# Redesigning a minibinder against phosphoribosylanthranilate isomerase

The target is phosphoribosylanthranilate isomerase from Cytophagia, and the binder is a 78-residue minibinder.

Target sequence: MRIIIMSLKCFVKVGSVNNLSDARYFSAMNVNLLGFKLMDKNEDSITLESLNEIKNWISGVEIIGEFGNSNINYINGFIKNFSFDYIQVNYPCLIEDVEFDKNKVILNINEFKKINPENILDDLLVNYKDVFLINIDFKNEESLILLNKLFEKNFKVLNGFNHSIPFIKTMINQKKFYGISIKGNNEIRPGYKDYSSFSDVLEFLNETN

Starting binder sequence: MDFEDLLVEPEKAFEEFIDKNEGNMTPEEQKELRRLKFLFFAFFRLEFRVEEKHNRKDFGTTGFVLEKVIRFLRRFLR

The predicted pose of the binder on its target:
């Protein structure tokens, strides 16, 4: 019997996690980063108490605090009370005021209609060049264009917008992205988990061939 | 103890069963068995890492997946 190599075919971030069962499932799928919802005034977000408890039942993943559009003081309060491996914030954010290493910040771009692509590229180069990752988290014809432009400027970019296996295979072959970003879904109904939307992708990425 | 050494014998057992029985399974059944095999090892590895890192010994999810494997295999053991 050959030793099974557990590396994924590409880098994977799973975000929007808010419960123990999902955290354990995605950890078992060998994803690289696991992002927990900690957003201000968000009913699906968890507390630090919950995160500390969940942390005791997972291993093999690095932990992201996901703050969305939360204000800086809120974010800094969490950073003082938990040792995150990374944090994620939505563009735009005054990351200079965040009390965290800028090279461990993930910048989420989740709206396109408010952003001119050429203006966002210039702003990113001036104000966000030191971030760890940029996640493109909107789906329209401009998503791939922005990903390619950011890649050309040497940003590490996550595909947060197209998770079909054929598309992922193409991107892996072209080596024009850092990895993918998927959202952990909430329960479809109390006590029921629907992993089917991700299971085929994650199993494909875990294949040893 | 080498983590991967714990998995050698269960992996062999799964592959031998699949090899012996794939002619008696539909493509859907073969996919289901390979998914159950994948989940068994995935949760075993997770729960082993959790025990090792956090000293929390609980293989409940591994056990649950194993029960599903056993029920699946009984369909072909007559």
């Amino acid at each position: 019997m050959r030793i099974i190599i557990m590396s994924l075919k590409c880098f994977v971030k799973v975000g929007s996690v808010n419960n123990l069962s999902d955290a354990r499932y995605f950890s078992a799928m060998n994803v690289n980063l696991l992002g927990f919802k900690l957003m201000d005034k968000n009913e699906d977000s968890i507390t630090l108490e919950s995160l500390n408890e969940i942390k005791n039942w997972i291993s093999g993943v690095e932990i992201i605090g996901e703050f969305g559009n939360s204000n800086i003081n809120y974010i800094n309060g969490f950073i003082k009370n938990f040792s995150f491996d990374y944090i994620q914030v939505n563009y735009p954010c005054l990351i200079e005021d965040v009390e965290f290493d800028k090279n461990k910040v993930i910048l989420n771009i989740n709206e396109f209609k408010k952003i001119n692509p050429e203006n966002i590229l210039d702003d990113l180069l001036v104000n966000y060049k030191d971030v760890f990752l940029i996640n493109i988290d909107f789906k329209n014809e401009e998503s791939l264009i922005l990903l390619n432009k950011l890649f050309e400027k040497n940003f590490k970019v996550l595909n947060g917008f197209n998770h079909s296996i054929p598309f992922i295979k193409t991107m892996i072959n072209q080596k024009k992205f850092y990895g993918i970003s998927i959202k952990g879904n909430n329960e479809i109904r109390p006590g029921y988990k629907d992993y089917s939307s991700f299971s085929d992708v994650l199993e494909f990425l875990n294949e040893t061939n | 103890m080498d983590f991967e050494d714990l998995l050698v014998e269960p992996e062999k057992a799964f592959e031998e069963f699949i090899d012996k029985n794939e002619g008696n399974m539909t493509p859907e059944e073969q996919k289901e068995l390979r998914r159950l095999k994948f989940l068994f090892f995935a949760f075993f590895r997770l729960e082993f890492r959790v025990e090792e890192k956090h000293n929390r010994k609980d293989f409940g999810t591994t056990g649950f997946v194993l029960e599903k494997v056993i029920r699946f295999l009984r369909r072909f053991l007559r």

Everything said here about structure and binding comes from computational prediction, not from measurement.

## 1. R49K/K53P

For R49K/K53P, predicted binding to the target was much lower than for the reference, which at this point was the starting design. Both residues sit on the binder's second helix. In the reference, R49 hydrogen-bonded to the backbone of target S27 and S59 and rested against S59, while K53 only grazed S59. The mutated design settled into no reliable position on the target, so its new contacts can't be read. Proline tends to break a helix, so K53P is a plausible cause, though the pair was not separated. The reference was kept.

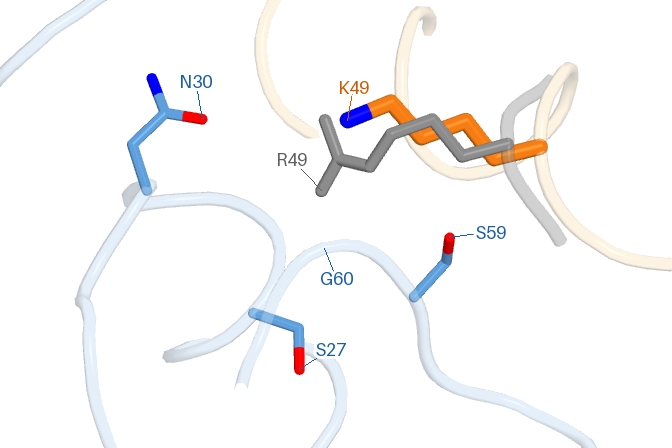
Close-up of R49K, with the old side chain in gray, the new one in orange and target residues S27, N30, S59 and G60 in blue. Dashes in these pictures mark polar contacts in a single prediction; the description keeps to bonds found in a majority of the models.

## 2. F43Y/F44L

My guess, from the prediction, is that F43Y/F44L strengthens binding. Both positions are on the binder's second helix. F43 lay against target Y25 and A28, and Y43 did the same, keeping its aromatic ring while adding a polar hydroxyl. Position 44 had no steady contact with the target before or after. Elsewhere, the backbone of binder D58 gained a hydrogen bond to target R24 and D58 also came to rest on W57, while binder T61 lost its hydrogen bond to R24. These changes don't show which mutation helped. Both were carried forward, and this design became the reference.

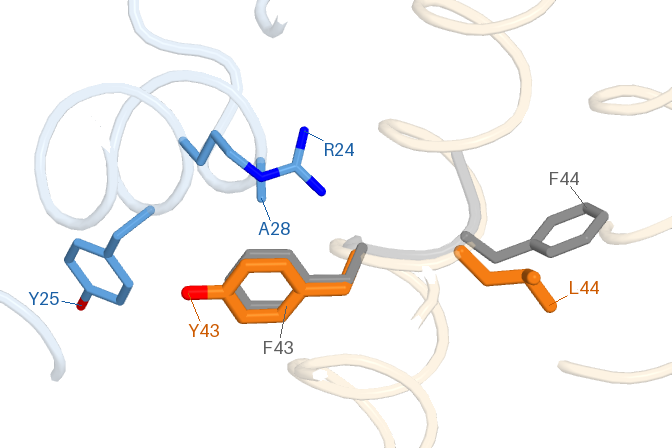
Close-up of F43Y and F44L, with target residues R24, Y25 and A28 drawn.

## 3. D5E/K57P

According to the prediction, the D5E/K57P variant bound the target worse than the reference. D5, on the binder's first helix, had no steady contact with the target, and the longer E5 did no more than brush I3. K57, in the loop after the second helix, touched target W57 only lightly, and P57 did the same. With so little altered at the interface, the contacts don't explain the predicted drop. Neither mutation was kept.

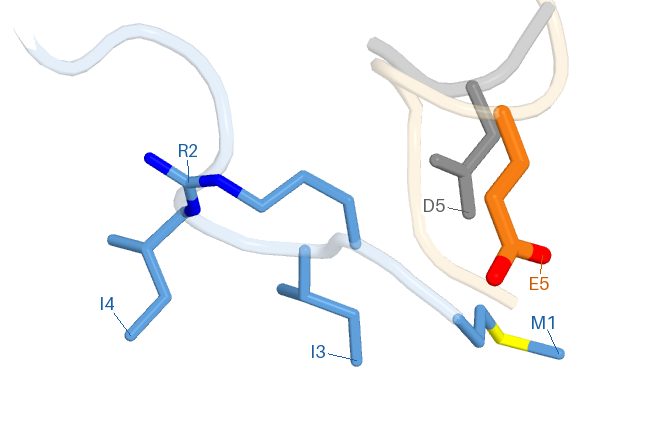
Close-up of D5E, with target residues M1, R2, I3 and I4 drawn.

## 4. M1Q/E4V/E47W/R56L

For M1Q/E4V/E47W/R56L, binding to the target was predicted to be much lower. In the reference, binder M1 skimmed target R2, E4 lay on I4, E47 formed a salt bridge with R24, and R56 covered N56 and W57. All four replacements lost steady contact, and the whole binder shifted. Binder R35 came off target E203 and L46 came off S27. H54 exchanged a hydrogen bond to the backbone of K55 for one to that of N56, and R45 now rested on I3. Part of the predicted loss probably came from E47W, since tryptophan has no negative charge to offer R24. The reference stayed as it was.

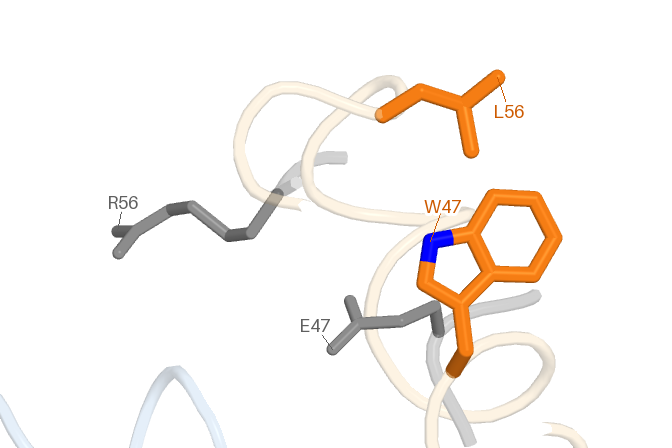
Close-up of R56L and E47W, with the old binder laid onto the new pose; no target residue is close enough to be drawn.

## 5. D5E/A42G/R56K

My guess, from the prediction, is that D5E/A42G/R56K weakens binding. Position 5 on the first helix had no steady target contact with either side chain. On the second helix, A42 had rested on target A28, and G42 just brushed A28 and M29. In the loop beyond, R56 had covered target N56 and W57, but K56 held neither. Binder H54 also lost its contact with N56 and its hydrogen bond to the backbone of K55. Binder R35 now lay against S199 instead of hydrogen-bonding to it, while V8 gained contact with I3 and F38 with L202. Lysine keeps arginine's charge but not its broad end group, which may be why position 56 lost its grip. None of the three was kept.

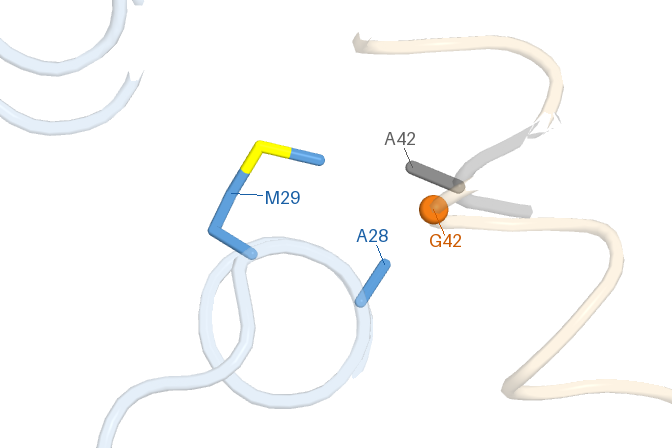
Close-up of A42G, with target residues A28 and M29 drawn.

## 6. K31E/R35M/L39K/Y43F

According to the prediction, the K31E/R35M/L39K/Y43F variant bound the target much worse than the reference. All four positions lie on the second helix. In the reference, binder K31 came near target D200, R35 hydrogen-bonded to S199 and lay against E203, L39 grazed Y25 and M29, and Y43 rested on Y25 and A28. The variant found no dependable placement, so there are no new contacts to compare. K31E set a negative charge near the acidic D200, and R35M removed a positive one beside E203; I suspect that this poorer charge match contributed. The reference was unchanged.

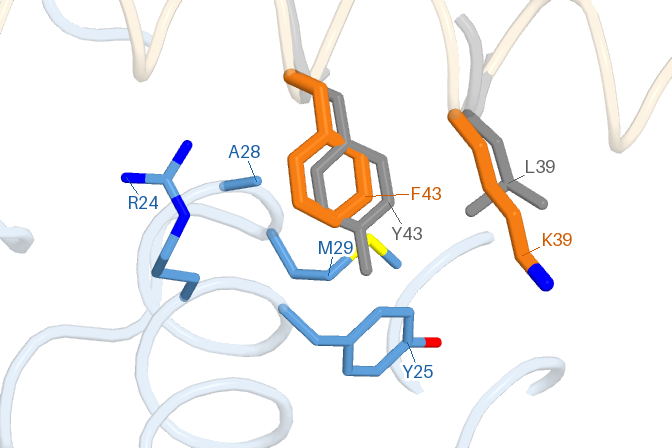
Close-up of Y43F and L39K, with target residues R24, Y25, A28 and M29 drawn.

## 7. A42G/E47D/R49Q/K53Q

For A42G/E47D/R49Q/K53Q, binding to the target was predicted to be higher. All four positions are on the second helix. G42 had a lighter touch on target A28 than alanine had, and D47 preserved the salt bridge with R24. Q49 gave up R49's hydrogen bonds to the backbone of S27 and S59, and only brushed S59 and G60. Q53, in contrast, formed a hydrogen bond to S59, which K53 had merely grazed. Binder L39 now lay on Y25, Y43 reached R24, and R35 rested on S199 in place of its hydrogen bond there. The backbone hydrogen bond from D58 to R24 was lost. Polar, uncharged glutamine may suit S59, but the four mutations were not tested apart. All were carried forward into the new reference.

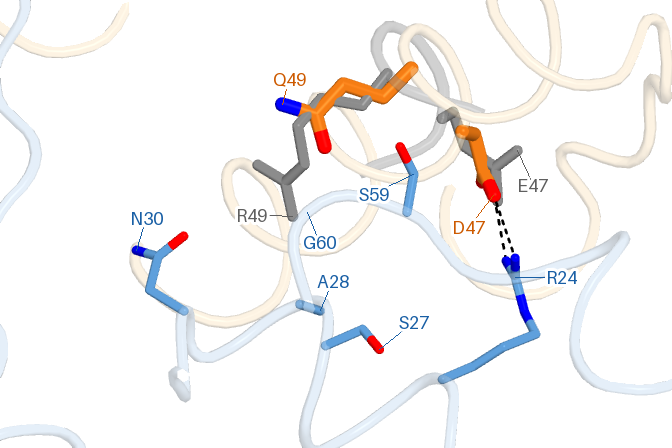
Close-up of R49Q and E47D, with target residues R24, S27, A28, N30, S59 and G60 drawn.

## 8. E4Y/L39D/D47Q/Q53T

My guess, from the prediction, is that E4Y/L39D/D47Q/Q53T weakens binding by a wide margin. In the reference, E4 on the binder's first helix skimmed target I4. On the second helix, L39 rested on Y25, D47 held its salt bridge with R24, and Q53 hydrogen-bonded to S59. No trustworthy arrangement emerged for the variant, so the fate of each contact is unknown. L39D put a charge where a greasy side chain had met an aromatic ring, which probably did some of the harm. The reference was retained.

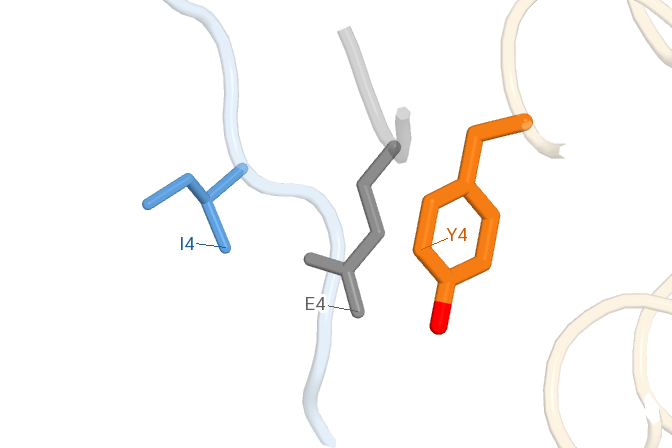
Close-up of E4Y, with the variant laid onto the reference's pose and target residue I4 drawn.

## 9. H54G/R56E

According to the prediction, the H54G/R56E variant bound the target worse than the reference. H54, near the end of the binder's second helix, had hydrogen-bonded to the backbone of target K55 and I58 and rested on N56. G54 made no steady contact. R56 had covered N56 and W57, whereas E56 kept only W57. Binder N55 moved onto N56, a partial replacement at best. Glycine has no side chain to form H54's hydrogen bonds, which likely explains some of the predicted loss. Neither mutation was carried forward.

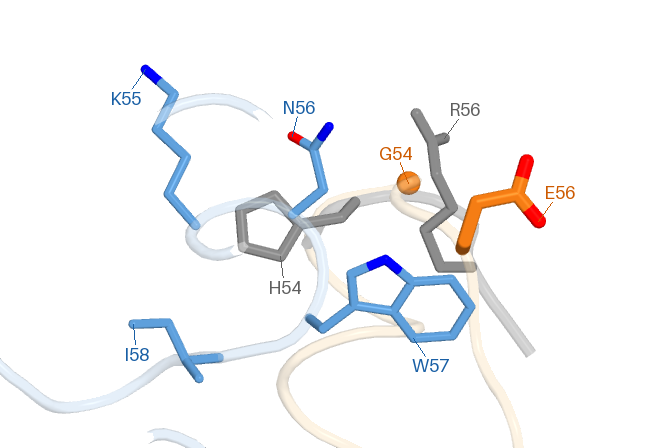
Close-up of H54G and R56E, with target residues K55, N56, W57 and I58 drawn.

## 10. K31Y/R35N/R45T/R56S

For K31Y/R35N/R45T/R56S, binding to the target was predicted to be much lower. In the reference, binder K31 formed a salt bridge with target D200, and R35 paired with D200 and E203 while also touching S199. R45 hydrogen-bonded to N30 and to the backbone of A28, and R56 lay over N56 and W57. The model gave no firm position for the variant. Four positive charges were removed at once, two of them facing acidic target residues, and that is the likeliest source of the predicted loss. The reference stood.

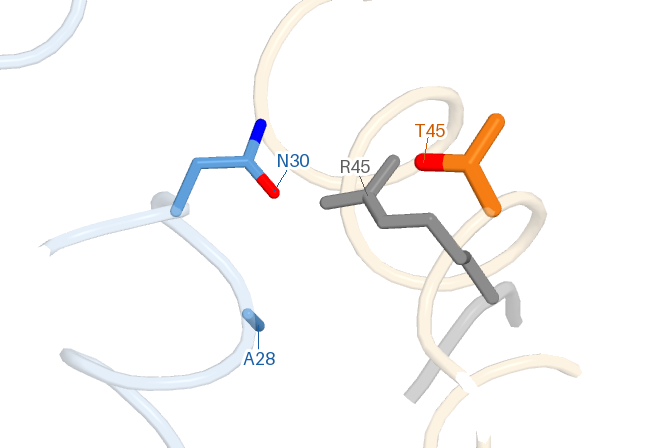
Close-up of R45T, with the variant laid onto the reference's pose and target residues A28 and N30 drawn.

## 11. E4Y/R35S/Y43K/L46P

My guess, from the prediction, is that E4Y/R35S/Y43K/L46P greatly weakens binding. In the reference, binder E4 lightly touched target I4, and R35 made salt bridges with D200 and E203. Y43 lay against R24, Y25 and A28, and L46 covered R24, S27, A28, I58 and S59. The variant's placement was too uncertain to show what replaced them. L46P put a proline within the second helix, which could have disturbed the helix itself, but the other changes may also have contributed. Nothing was carried forward.

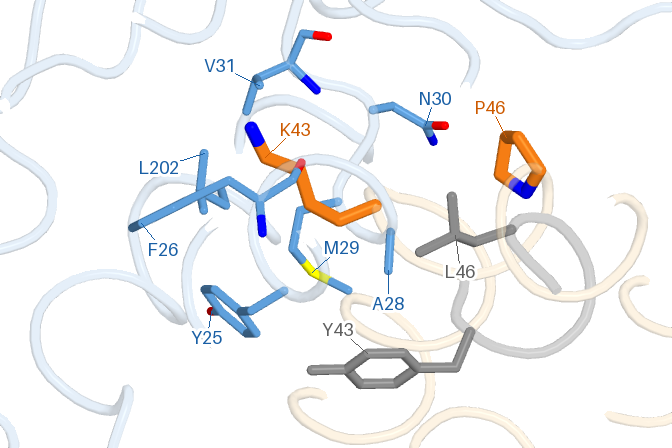
Close-up of L46P and Y43K, with the variant laid onto the reference's pose and target residues Y25, F26, A28, M29, N30, V31 and L202 drawn.

## 12. D2G/V50A

According to the prediction, the D2G/V50A variant bound the target much worse than the reference. D2, near the start of the binder, had formed a salt bridge with target R2, and G2 made no steady contact. V50, on the second helix, had rested on W57 and I58, but A50 kept only W57. Alanine's smaller side chain probably filled less of the space beside I58, though the predicted loss can't be divided between the two positions. The reference kept D2 and V50.

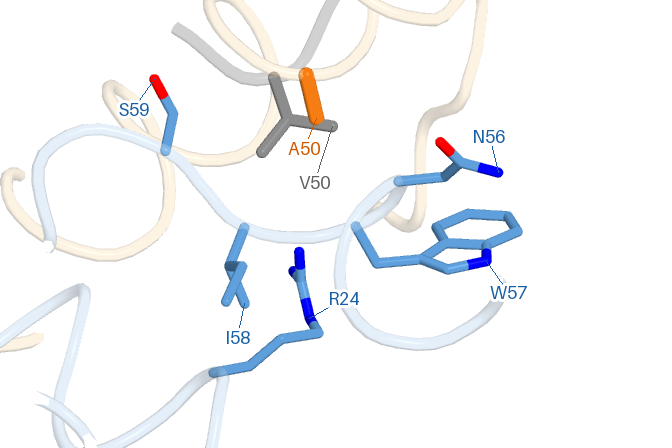
Close-up of V50A, with target residues R24, N56, W57, I58 and S59 drawn.

## 13. M1Q/L39F/D47F/K57P

For M1Q/L39F/D47F/K57P, binding to the target was predicted to be much lower. In the reference, binder M1 brushed target R2, L39 rested on Y25, D47 held a salt bridge with R24, and K57 grazed W57. No dependable pose came out for the variant, so its contacts remain unknown. D47F took away the negative charge facing R24, a probable contributor among the four. The reference did not change.

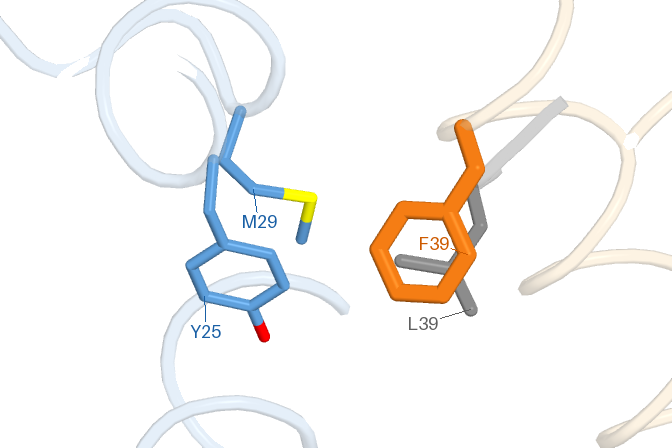
Close-up of L39F, with target residues Y25 and M29 drawn.

## 14. E4A/V8D/F38L

My guess, from the prediction, is that E4A/V8D/F38L strengthens binding. On the binder's first helix, A4 lost E4's faint touch on target I4, and position 8 went from grazing I3 to grazing M6. On the second helix, F38 had rested on E203 and N206; L38 kept both and added M29. Binder R35 lost its contact with S199, and R45 lost its hydrogen bonds to N30 and the backbone of A28. Leucine's flexible, greasy side chain may suit M29, but F38L was not tested alone. All three mutations were carried forward, making this design the reference.

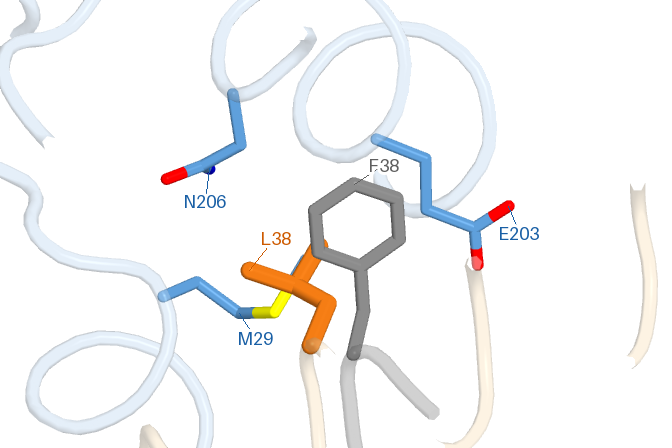
Close-up of F38L, with target residues M29, E203 and N206 drawn.

## 15. V50I/N55R

According to the prediction, the V50I/N55R variant bound the target much worse than the reference. I50 still rested on target W57 and I58, as V50 had, and position 55 had no steady contact before or after. Yet the binder shifted, and its H54 lost both its contact with N56 and its hydrogen bonds to the backbone of K55 and I58. Those losses are in line with the predicted drop in binding, but the contacts don't reveal which mutation moved the binder. Both were dropped.

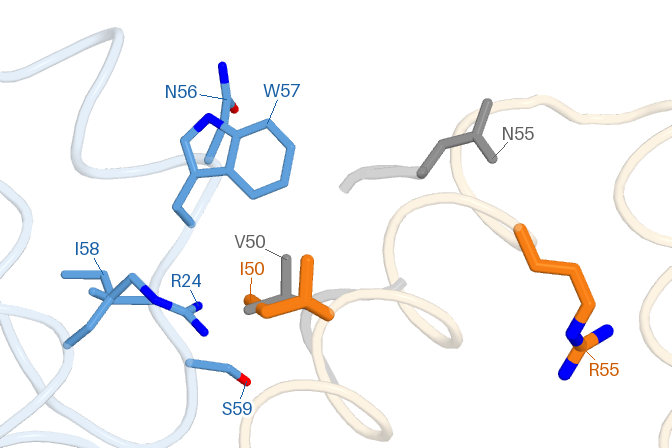
Close-up of V50I and N55R, with target residues R24, N56, W57, I58 and S59 drawn.

## 16. L39E/V50I/F59Y

For L39E/V50I/F59Y, binding to the target was predicted to be much lower. In the reference, binder L39 lay on target Y25 and V50 on W57 and I58, while F59, in the loop after the second helix, had no steady contact. The variant reached no reliable position. L39E placed a negative charge where a greasy side chain had met Y25, which may have hurt, although the three mutations can't be told apart. The reference remained in place.

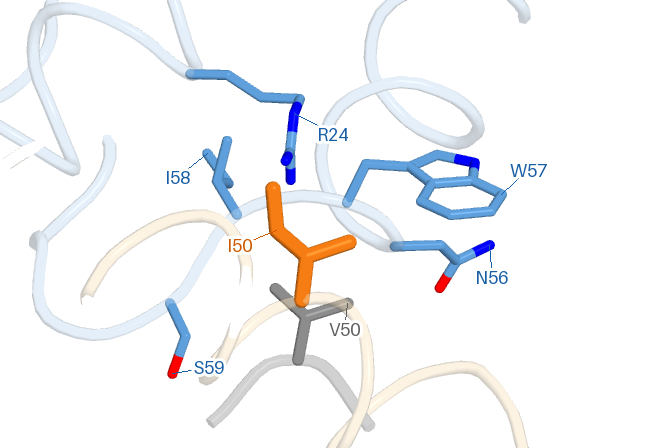
Close-up of V50I, with the variant laid onto the reference's pose and target residues R24, N56, W57, I58 and S59 drawn.

## The best design and what this target wants

The best design overall was E4A/V8D/F38L, built on the mutations carried forward before it. Its predicted binding was much better than that of the starting design.

Final binder sequence: MDFADLLDEPEKAFEEFIDKNEGNMTPEEQKELRRLKLLFFGYLRLDFQVEEQHNRKDFGTTGFVLEKVIRFLRRFLR

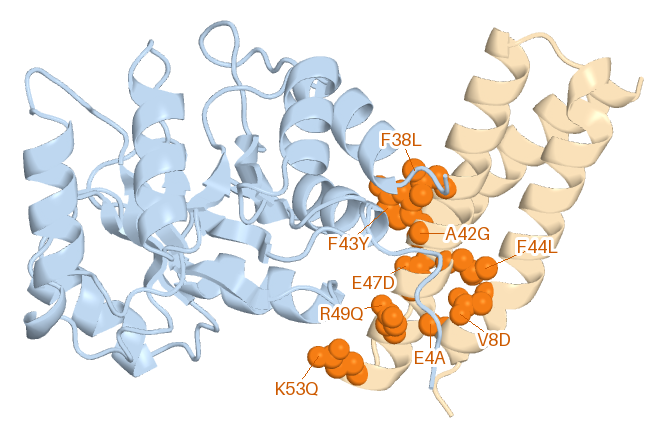
The whole final complex, with the target in pale blue, the binder in pale orange and the side chains that differ from the start shown as orange spheres.

The predictions favor a binder whose second helix carries most of the interface. Its greasy and aromatic side chains matter most at L38, L39, Y43, L46 and V50, which together cover target residues from R24 to M29, W57 and I58, and part of E203 and N206. At position 39, lysine, aspartate, glutamate and phenylalanine all appeared in designs predicted to bind much worse, so leucine is the safest choice, though none was tested alone. At position 50, valine is likewise preferred over alanine and isoleucine, with the same doubt.

Charge should complement the target. An acid at position 47 faces R24, and both glutamate and aspartate served there, while designs with tryptophan, glutamine or phenylalanine were predicted to fare much worse. A basic residue at position 35 suits the neighborhood of E203. In the final model, binder R45 sits close to target R2, a like-charge pairing that remains a possible weakness.

Around the target's 55–60 stretch, the predictions favor H54 for its hydrogen bonds to backbone, Q53 for its hydrogen bond to S59, and R56 for its cover over N56 and W57. Leucine, lysine, glutamate and serine at position 56 all came in designs with poorer predicted binding, always alongside other mutations. Position 42 is less clear: glycine appeared once in a design predicted to be worse and once in one predicted to be better.

It seems wise to avoid proline within the second helix, acidic side chains near D200, and charged replacements for the greasy residues facing Y25. Quiet positions deserve caution too: D5E and K57P occurred only in designs predicted to bind less well, and the contacts don't say why.